Target, a putative conserved archaeal protein from Coprothermobacter (possibly one domain of it): MNSLINENSSKKKVVIVISSGDKQVIMPALNMALKSKRDNLYEDVKVQFFGISQKIAAEDPDVQELISELVKAGISPMACRHISDKFEVTVKLDNLGFDNVQIPIEIAKLVNEGYIPMVF

Starting binder, a nanobody of 126 residues: QVQLVESGGGLVQAGDSLRLSCAASGRLFSKLAMAWFRQAPGKEREFVAAINRNGDDTYYADSVRGRFTISKDNAKNTVNLRMNSLKSEDTAIYYCAAVVKFLDVSDLLPEKMDYWGQGTQVTVSS

Structure prediction before any mutation:
């Protein structure tokens, strides 16, 4: 058995999709993403905010602090541009380190690249 | 994981201009708000100027407003501080600093910065 076979049995890629408006769901999901990145539990960790969670991120200081830790760890969270515009939080999410994108297109790209979605 | 290195300090005469530059290493630069702080002998480090991550919002201490200009070049990973009409009270060590979370002026405190440079001396003589 050679090293290529061993590498093929390695870690998966995940995308953590956060759509909940409940801080008690959002905070553990963000902590899981952060720990997963810091401890290299997956080959790659992506984070997407999609829905009311984008408004919570723009308003809640505890959520914002975890987001800054994600950015420092090398995860740029994504948000849906249309929903950000609708809630009038696009600039604020930009300043928090988000990439405002078309989430339906981005999640499809990630799934086609082998990312496993986890929805919260 | 970000290293900040200032340059451009030196000895100048009152009324002169000087340009400080801060070069950043690492992949995070485009995600960072950038700031300049300064510290005169025997004084606490004080805010001078800041610029948000996109480079389109700038902030200045009252003591430098109208004389200093901050700019950010995300393609070159640099932040600049152009200092015009320098005064003896501008004499200090100038520090480049960076922060990820920047929502308003209350985030422009030394203890809230995530990364610091080593500083560059500016001395203004009469």
């Amino acid at each position: 058995m050679n090293s290529l076979i061993n590498e093929n049995s390695s870690k998966k890629k995940v995308v953590i999709v956060i759509s909940s408006g409940d801080k008690q769901v959002i905070m553990p999901a963000l902590n899981m993403a952060l720990k997963s990145k810091r401890d290299n539990l997956y080959e790659d960790v992506k984070v997407q905010f999609f829905g009311i969670s984008q408004k919570i991120a723009a308003e809640d200081p505890d959520v914002q602090e975890l987001i800054s830790e994600l950015v420092k760890a090398g995860i740029s969270p994504m948000a849906c541009r249309h929903i950000s515009d609708k809630f009038e939080v696009t600039v604020k999410l930009d300043n928090l380190g988000f990439d405002n994108v078309q989430i339906p297109i981005e999640i499809a790209k990630l799934v086609n690249e082998g990312y496993i979605p986890m929805v919260f | 994981q970000v290293q900040l290195v200032e340059s451009g300090g030196g000895l100048v005469q009152a009324g002169d201009s000087l340009r400080l530059s801060c070069a950043a290493s690492g992949r995070l630069f485009s995600k960072l708000a950038m700031a300049w702080f300064r510290q005169a002998p025997g004084k606490e480090r004080e805010f001078v100027a800041a610029i948000n991550r996109n480079g389109d919002d700038t902030y200045y201490a009252d003591s430098v407003r109208g004389r200093f200009t901050i700019s950010k070049d995300n393609a070159k990973n640099t932040v600049n501080l152009r200092m015009n009409s320098l005064k003896s009270e501008d004499t200090a060590i100038y520090y480049c600093a960076a922060v990820v979370k920047f929502l308003d002026v209350s985030d422009l405190l030394p203890e809230k910065m995530d990364y610091w440079g080593q500083g560059t001396q500016v001395t203004v003589s009469s």

The site on the target is mostly helical, taking in Q64, S68, V71, K72, K92, D94, N95 and L96, with S76, G97 and F98 in loops and D99 on a strand. All three of the nanobody's binding loops, CDR1, CDR2 and CDR3, reach it. Numbering is sequential along each chain and follows no antibody scheme.

Every complex described here is modelled, and every binding outcome is a prediction rather than a measurement. Each mutant is made from, and compared with, the best design so far, called the parent sequence.

## Mutant 1: D114N

What happens when D114N swaps an acid in the binder's CDR3 for an amide?

Prediction: The mutation is expected to hurt badly. In the parent sequence, D114 lies against target K72 and forms a salt bridge with it, whereas the mutant cannot be placed reliably on the target. Asparagine keeps nearly the same shape, so the missing negative charge is the likely cause.

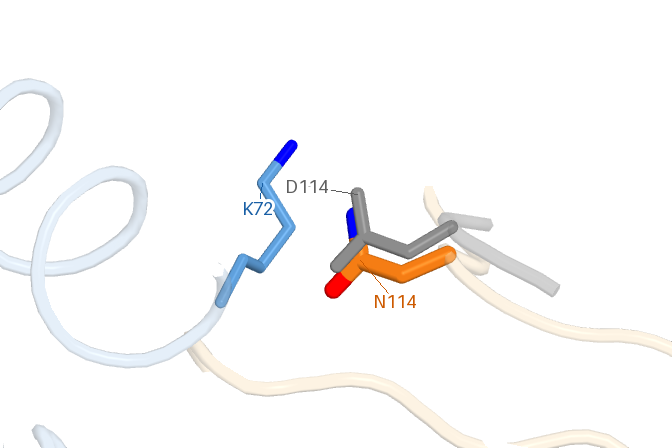
D114N beside target K72, with the old side chain in gray, the new one in orange and target residues in blue. Dashes in these pictures mark polar contacts in a single prediction; some don't hold up in repeat predictions, and the text doesn't count them.

## Mutant 2: D57T

How does D57T, which replaces an acid in CDR2 with threonine, affect binding?

Prediction: It is expected to make little difference, and the parent sequence stays. Neither side chain makes lasting contact with the target, which probably explains the tolerance. Other contacts shift, including a new salt bridge from binder R53 to target D94, without a net benefit.

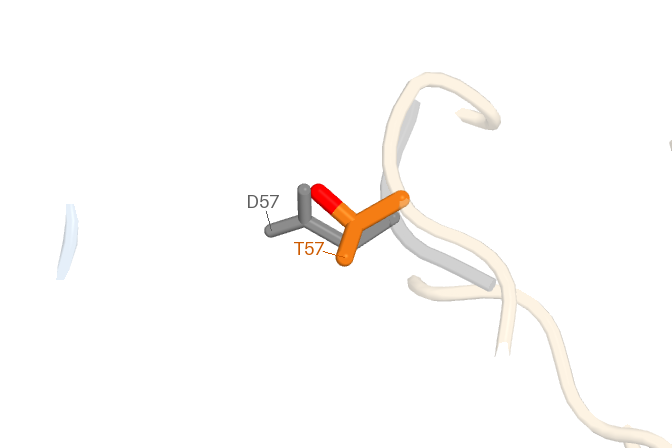
D57T, with no target residue near enough to be drawn.

## Mutant 3: F102G

What follows when F102G removes a side chain from CDR3?

Prediction: This is expected to hurt severely. F102 only grazes target N95, yet the glycine mutant has no dependable binding pose. So faint a contact hardly explains the loss. Glycine may make the loop too flexible, or remove bulk that supports its shape.

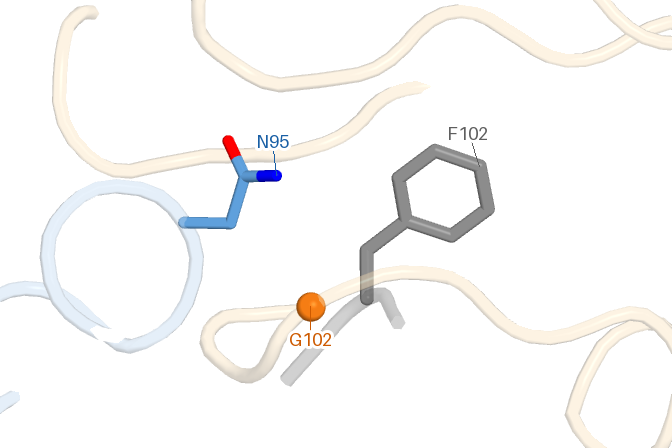
F102G near target N95.

## Mutant 4: N54R

What does a long, positive side chain do in CDR2, as in N54R?

Prediction: N54R is expected to help, and the mutant becomes the parent sequence. N54 scarcely reaches target D94, while arginine packs against it and forms a salt bridge. Binder R53 also bridges to D94, giving the acid two positive partners. Since the R53 bridge appeared with D57T to no advantage, R54's own contact is the likelier source of the gain.

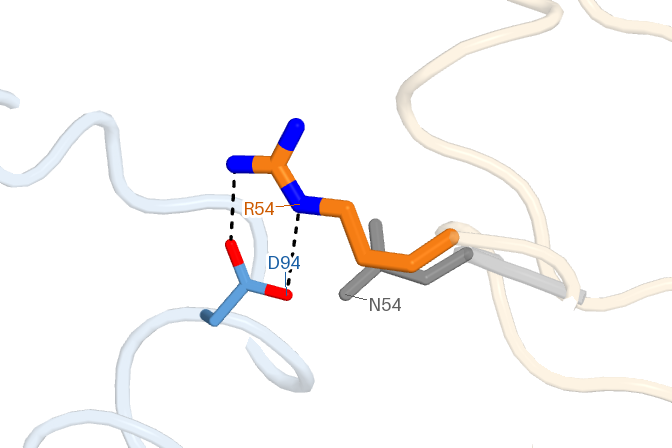
N54R beside target D94.

## Mutant 5: F102L

How does the binder fare when F102L trades a CDR3 ring for a branched hydrocarbon side chain?

Prediction: Leucine is expected to help, and F102L is carried forward with N54R. Position 102 still only brushes target N95, but binder L103 now packs against that residue, and binder L28 regains a contact with target K72. The benefit seems indirect: leucine may seat the loop better than phenylalanine while giving support that glycine cannot.

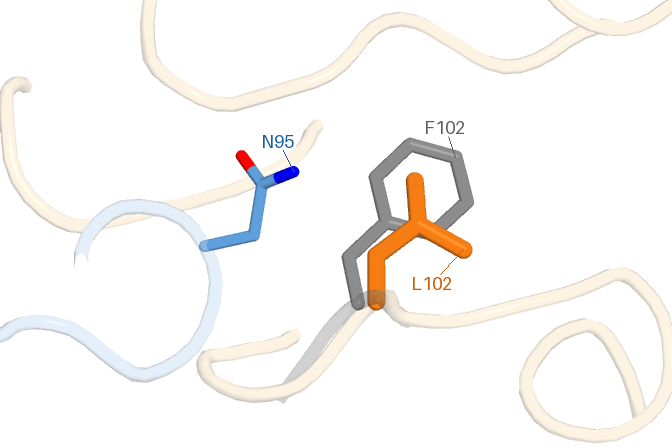
F102L near target N95.

## Mutant 6: L103W

What comes of putting tryptophan into CDR3 with L103W?

Prediction: The change is expected to hurt a great deal. L103 rests on target K92, N95 and L96, a patch where a leucine and the hydrocarbon stem of a lysine offer nonpolar surface. With tryptophan, no convincing complex emerges. Its two fused rings may be too large or the wrong shape for this spot.

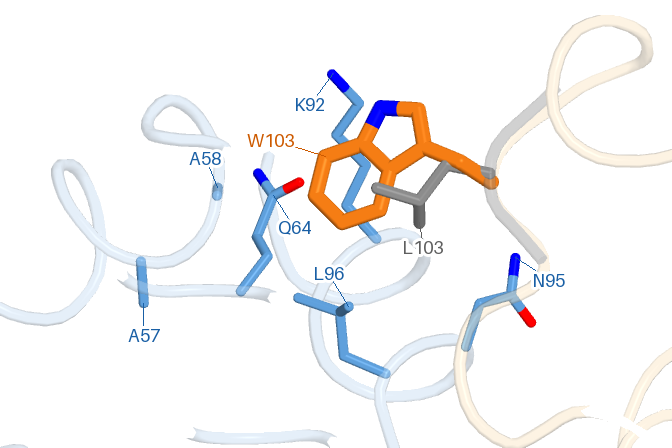
L103W among target A57, A58, Q64, K92, N95 and L96.

## Mutant 7: K101V

What if K101V makes a long, charged CDR3 residue short and nonpolar?

Prediction: Valine is expected to hurt sharply. K101 packs against target L96 in the parent sequence, and it formed a salt bridge with target E65 in the starting design. The mutant's placement is uncertain. Valine may lack the reach to cover L96, though the lost charge could matter too.

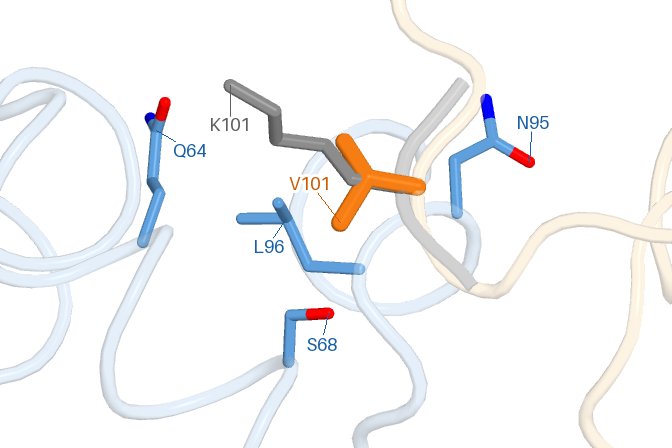
K101V with target Q64, S68, N95 and L96.

## Mutant 8: R54P

How does R54P, a proline in CDR2, change the picture?

Prediction: It is expected to hurt heavily. R54's packing and salt bridge with target D94 give way to a faint touch on N95. Binder R53 also loses a hydrogen bond to the backbone of target F98, and two CDR3 contacts disappear. Besides removing the charge, proline may bend the loop unfavorably.

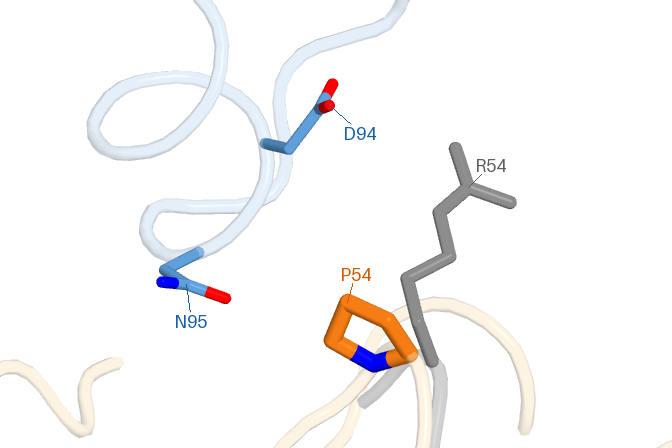
R54P near target D94 and N95.

## Mutant 9: R53F

What is the effect of R53F, an aromatic ring in place of the neighboring CDR2 arginine?

Prediction: This mutation is expected to hurt greatly. R53 packs on target D94, forms a salt bridge with it, and hydrogen-bonds to the backbones of D94 and F98. A phenylalanine side chain has neither charge nor hydrogen-bond donors, which probably explains why the mutant finds no reliable pose.

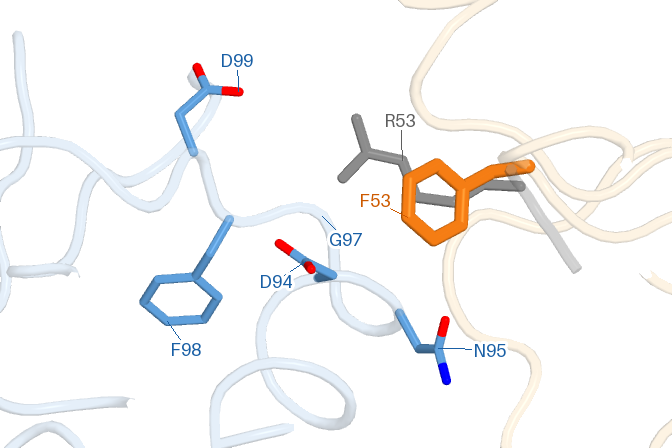
R53F with target D94, N95, G97, F98 and D99.

## Mutant 10: L102M

How does methionine compare with leucine in the CDR3 mutation L102M?

Prediction: Methionine is expected to hurt. Both residues make only glancing contact with target N95. Binder K101 even gains packing on target Q64 and a salt bridge with E65, so the contacts do not explain the decline. Perhaps the more flexible methionine steadies the loop less well.

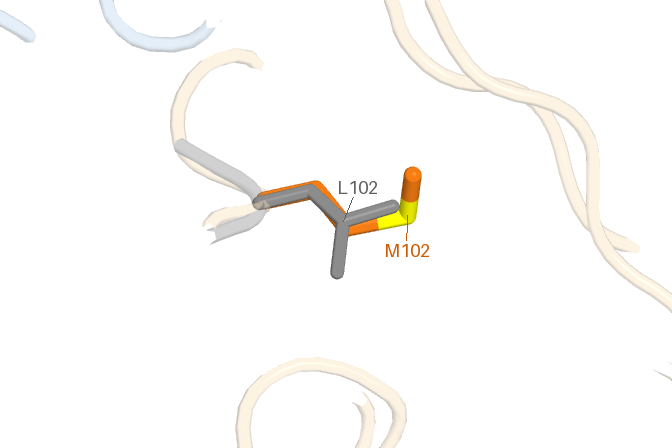
L102M, with no target residue within drawing range.

## Mutant 11: R54Y

What happens when R54Y offers the target a ring with a hydroxyl group?

Prediction: Tyrosine is expected to hurt, though less than proline. It still packs against target D94, but a hydrogen bond replaces the salt bridge. Binder R53 also loses its packing and salt bridge with D94. A neutral donor seems only a partial substitute for positive charge.

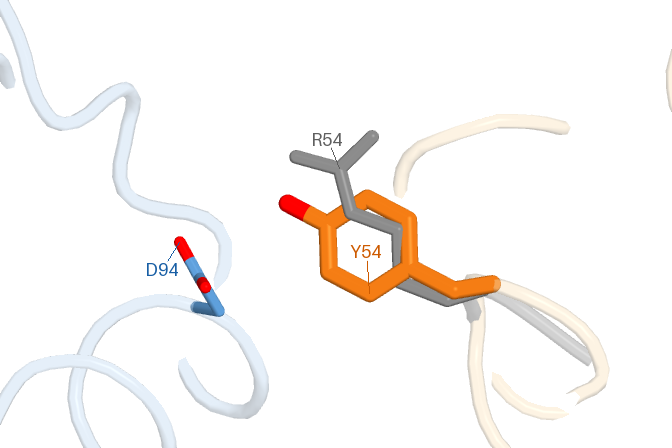
R54Y beside target D94.

## Mutant 12: R54L

What about a purely nonpolar side chain at the same position, R54L?

Prediction: R54L is expected to hurt markedly. Leucine packs on target D94 and N95, and its backbone hydrogen-bonds to N95, as does that of binder R53. However, both salt bridges to D94 vanish, along with the hydrogen bond from binder K31 to target S76. The new contacts apparently cannot make up for leaving the acid unpaired.

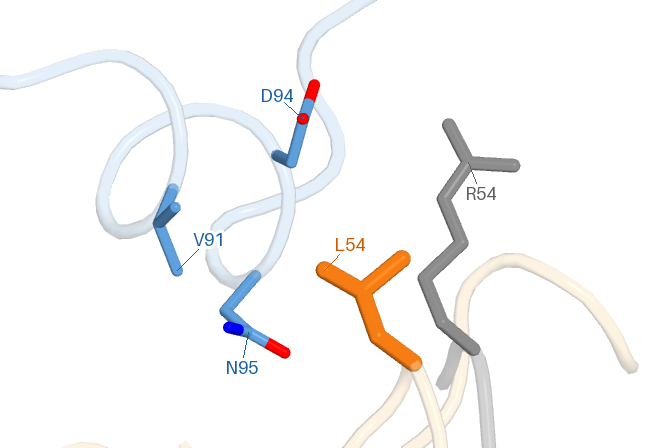
R54L with target V91, D94 and N95.

## Mutant 13: L103F

How does a single aromatic ring, introduced by L103F, suit CDR3?

Prediction: Phenylalanine is expected to help greatly, and this mutant becomes the parent sequence. F103 keeps leucine's contacts with target K92, N95 and L96 and extends to Q64. Binder K101 also gains packing and a hydrogen bond with Q64. One flat ring seems to fill a space that leucine underfills and tryptophan cannot fit.

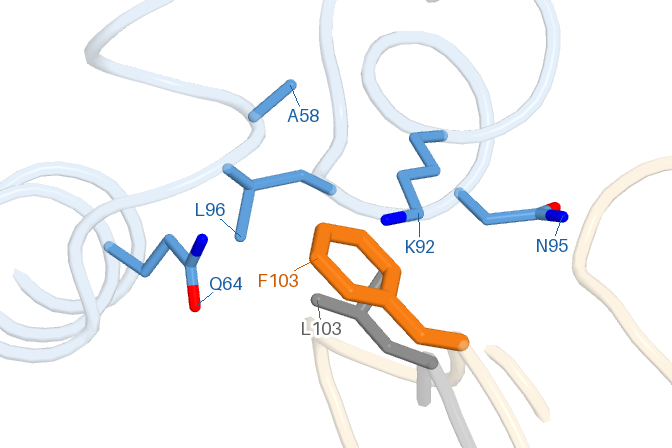
L103F among target A58, Q64, K92, N95 and L96.

## Mutant 14: V100N

What results when V100N makes a small CDR3 residue polar?

Prediction: Asparagine is expected to hurt considerably. V100 sits against S68 and V71 on a target helix, and the mutant yields no trustworthy pose. An amide pressed against V71 would probably shed water without finding enough hydrogen-bond partners in return.

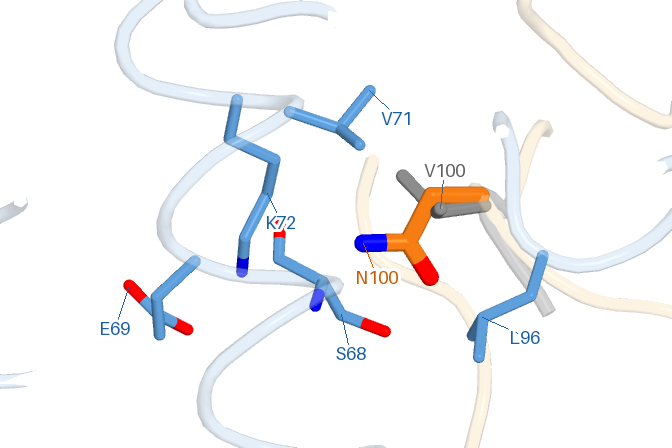
V100N, laid onto the parent sequence's pose, with target S68, E69, V71, K72 and L96.

## Mutant 15: Y115W

How does the binder respond when Y115W enlarges a ring at the end of CDR3?

Prediction: The outcome is expected to stay about the same, so Y115 is kept. Either ring packs against target K72, suggesting that both can cover the lysine's stem. Binder K31 loses its hydrogen bond to target S76 with no clear overall effect.

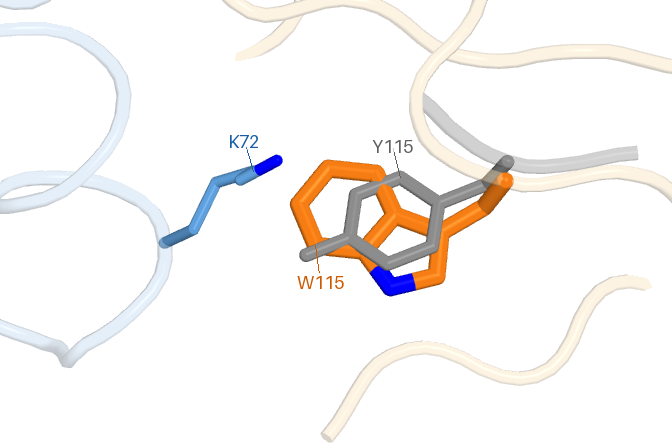
Y115W beside target K72.

## What this target wants

The best design is N54R/F102L/L103F. It is predicted to bind far better than the starting nanobody, and its interface is modelled with confidence.

Final sequence: QVQLVESGGGLVQAGDSLRLSCAASGRLFSKLAMAWFRQAPGKEREFVAAINRRGDDTYYADSVRGRFTISKDNAKNTVNLRMNSLKSEDTAIYYCAAVVKLFDVSDLLPEKMDYWGQGTQVTVSS

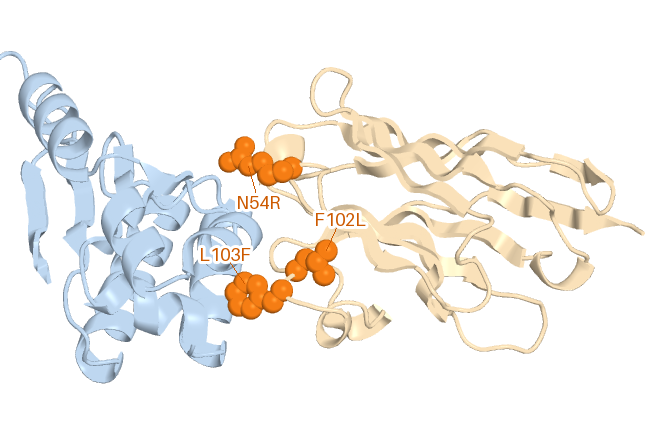
The whole final complex, with the target in pale blue, the binder in pale orange and the side chains that differ from the start as orange spheres.

The predictions favor matched charges around a close-fitting nonpolar patch. Arginines at binder positions 53 and 54 pair with target D94, and in the final model R53 also reaches D99 and the backbone of F98. An acid at binder position 114 pairs with target K72. Binder K31 contacts target V71, S76 and D99, although no mutant tests its importance.

In CDR3, the predictions favor valine at 100 against target S68 and V71, lysine at 101 against Q64 and L96, and phenylalanine at 103 across Q64, K92, N95 and L96. Leucine is the best residue tried at 102, whose backbone hydrogen-bonds to that of target N95 in the final model. Binder positions 57 and 115 each tolerate the one alternative tried.

The changes predicted to hurt, and so to avoid, are removing the charge at binder position 53, 54 or 114, a polar amide at 100, a short valine at 101, glycine or methionine at 102, and a ring as large as tryptophan's at 103.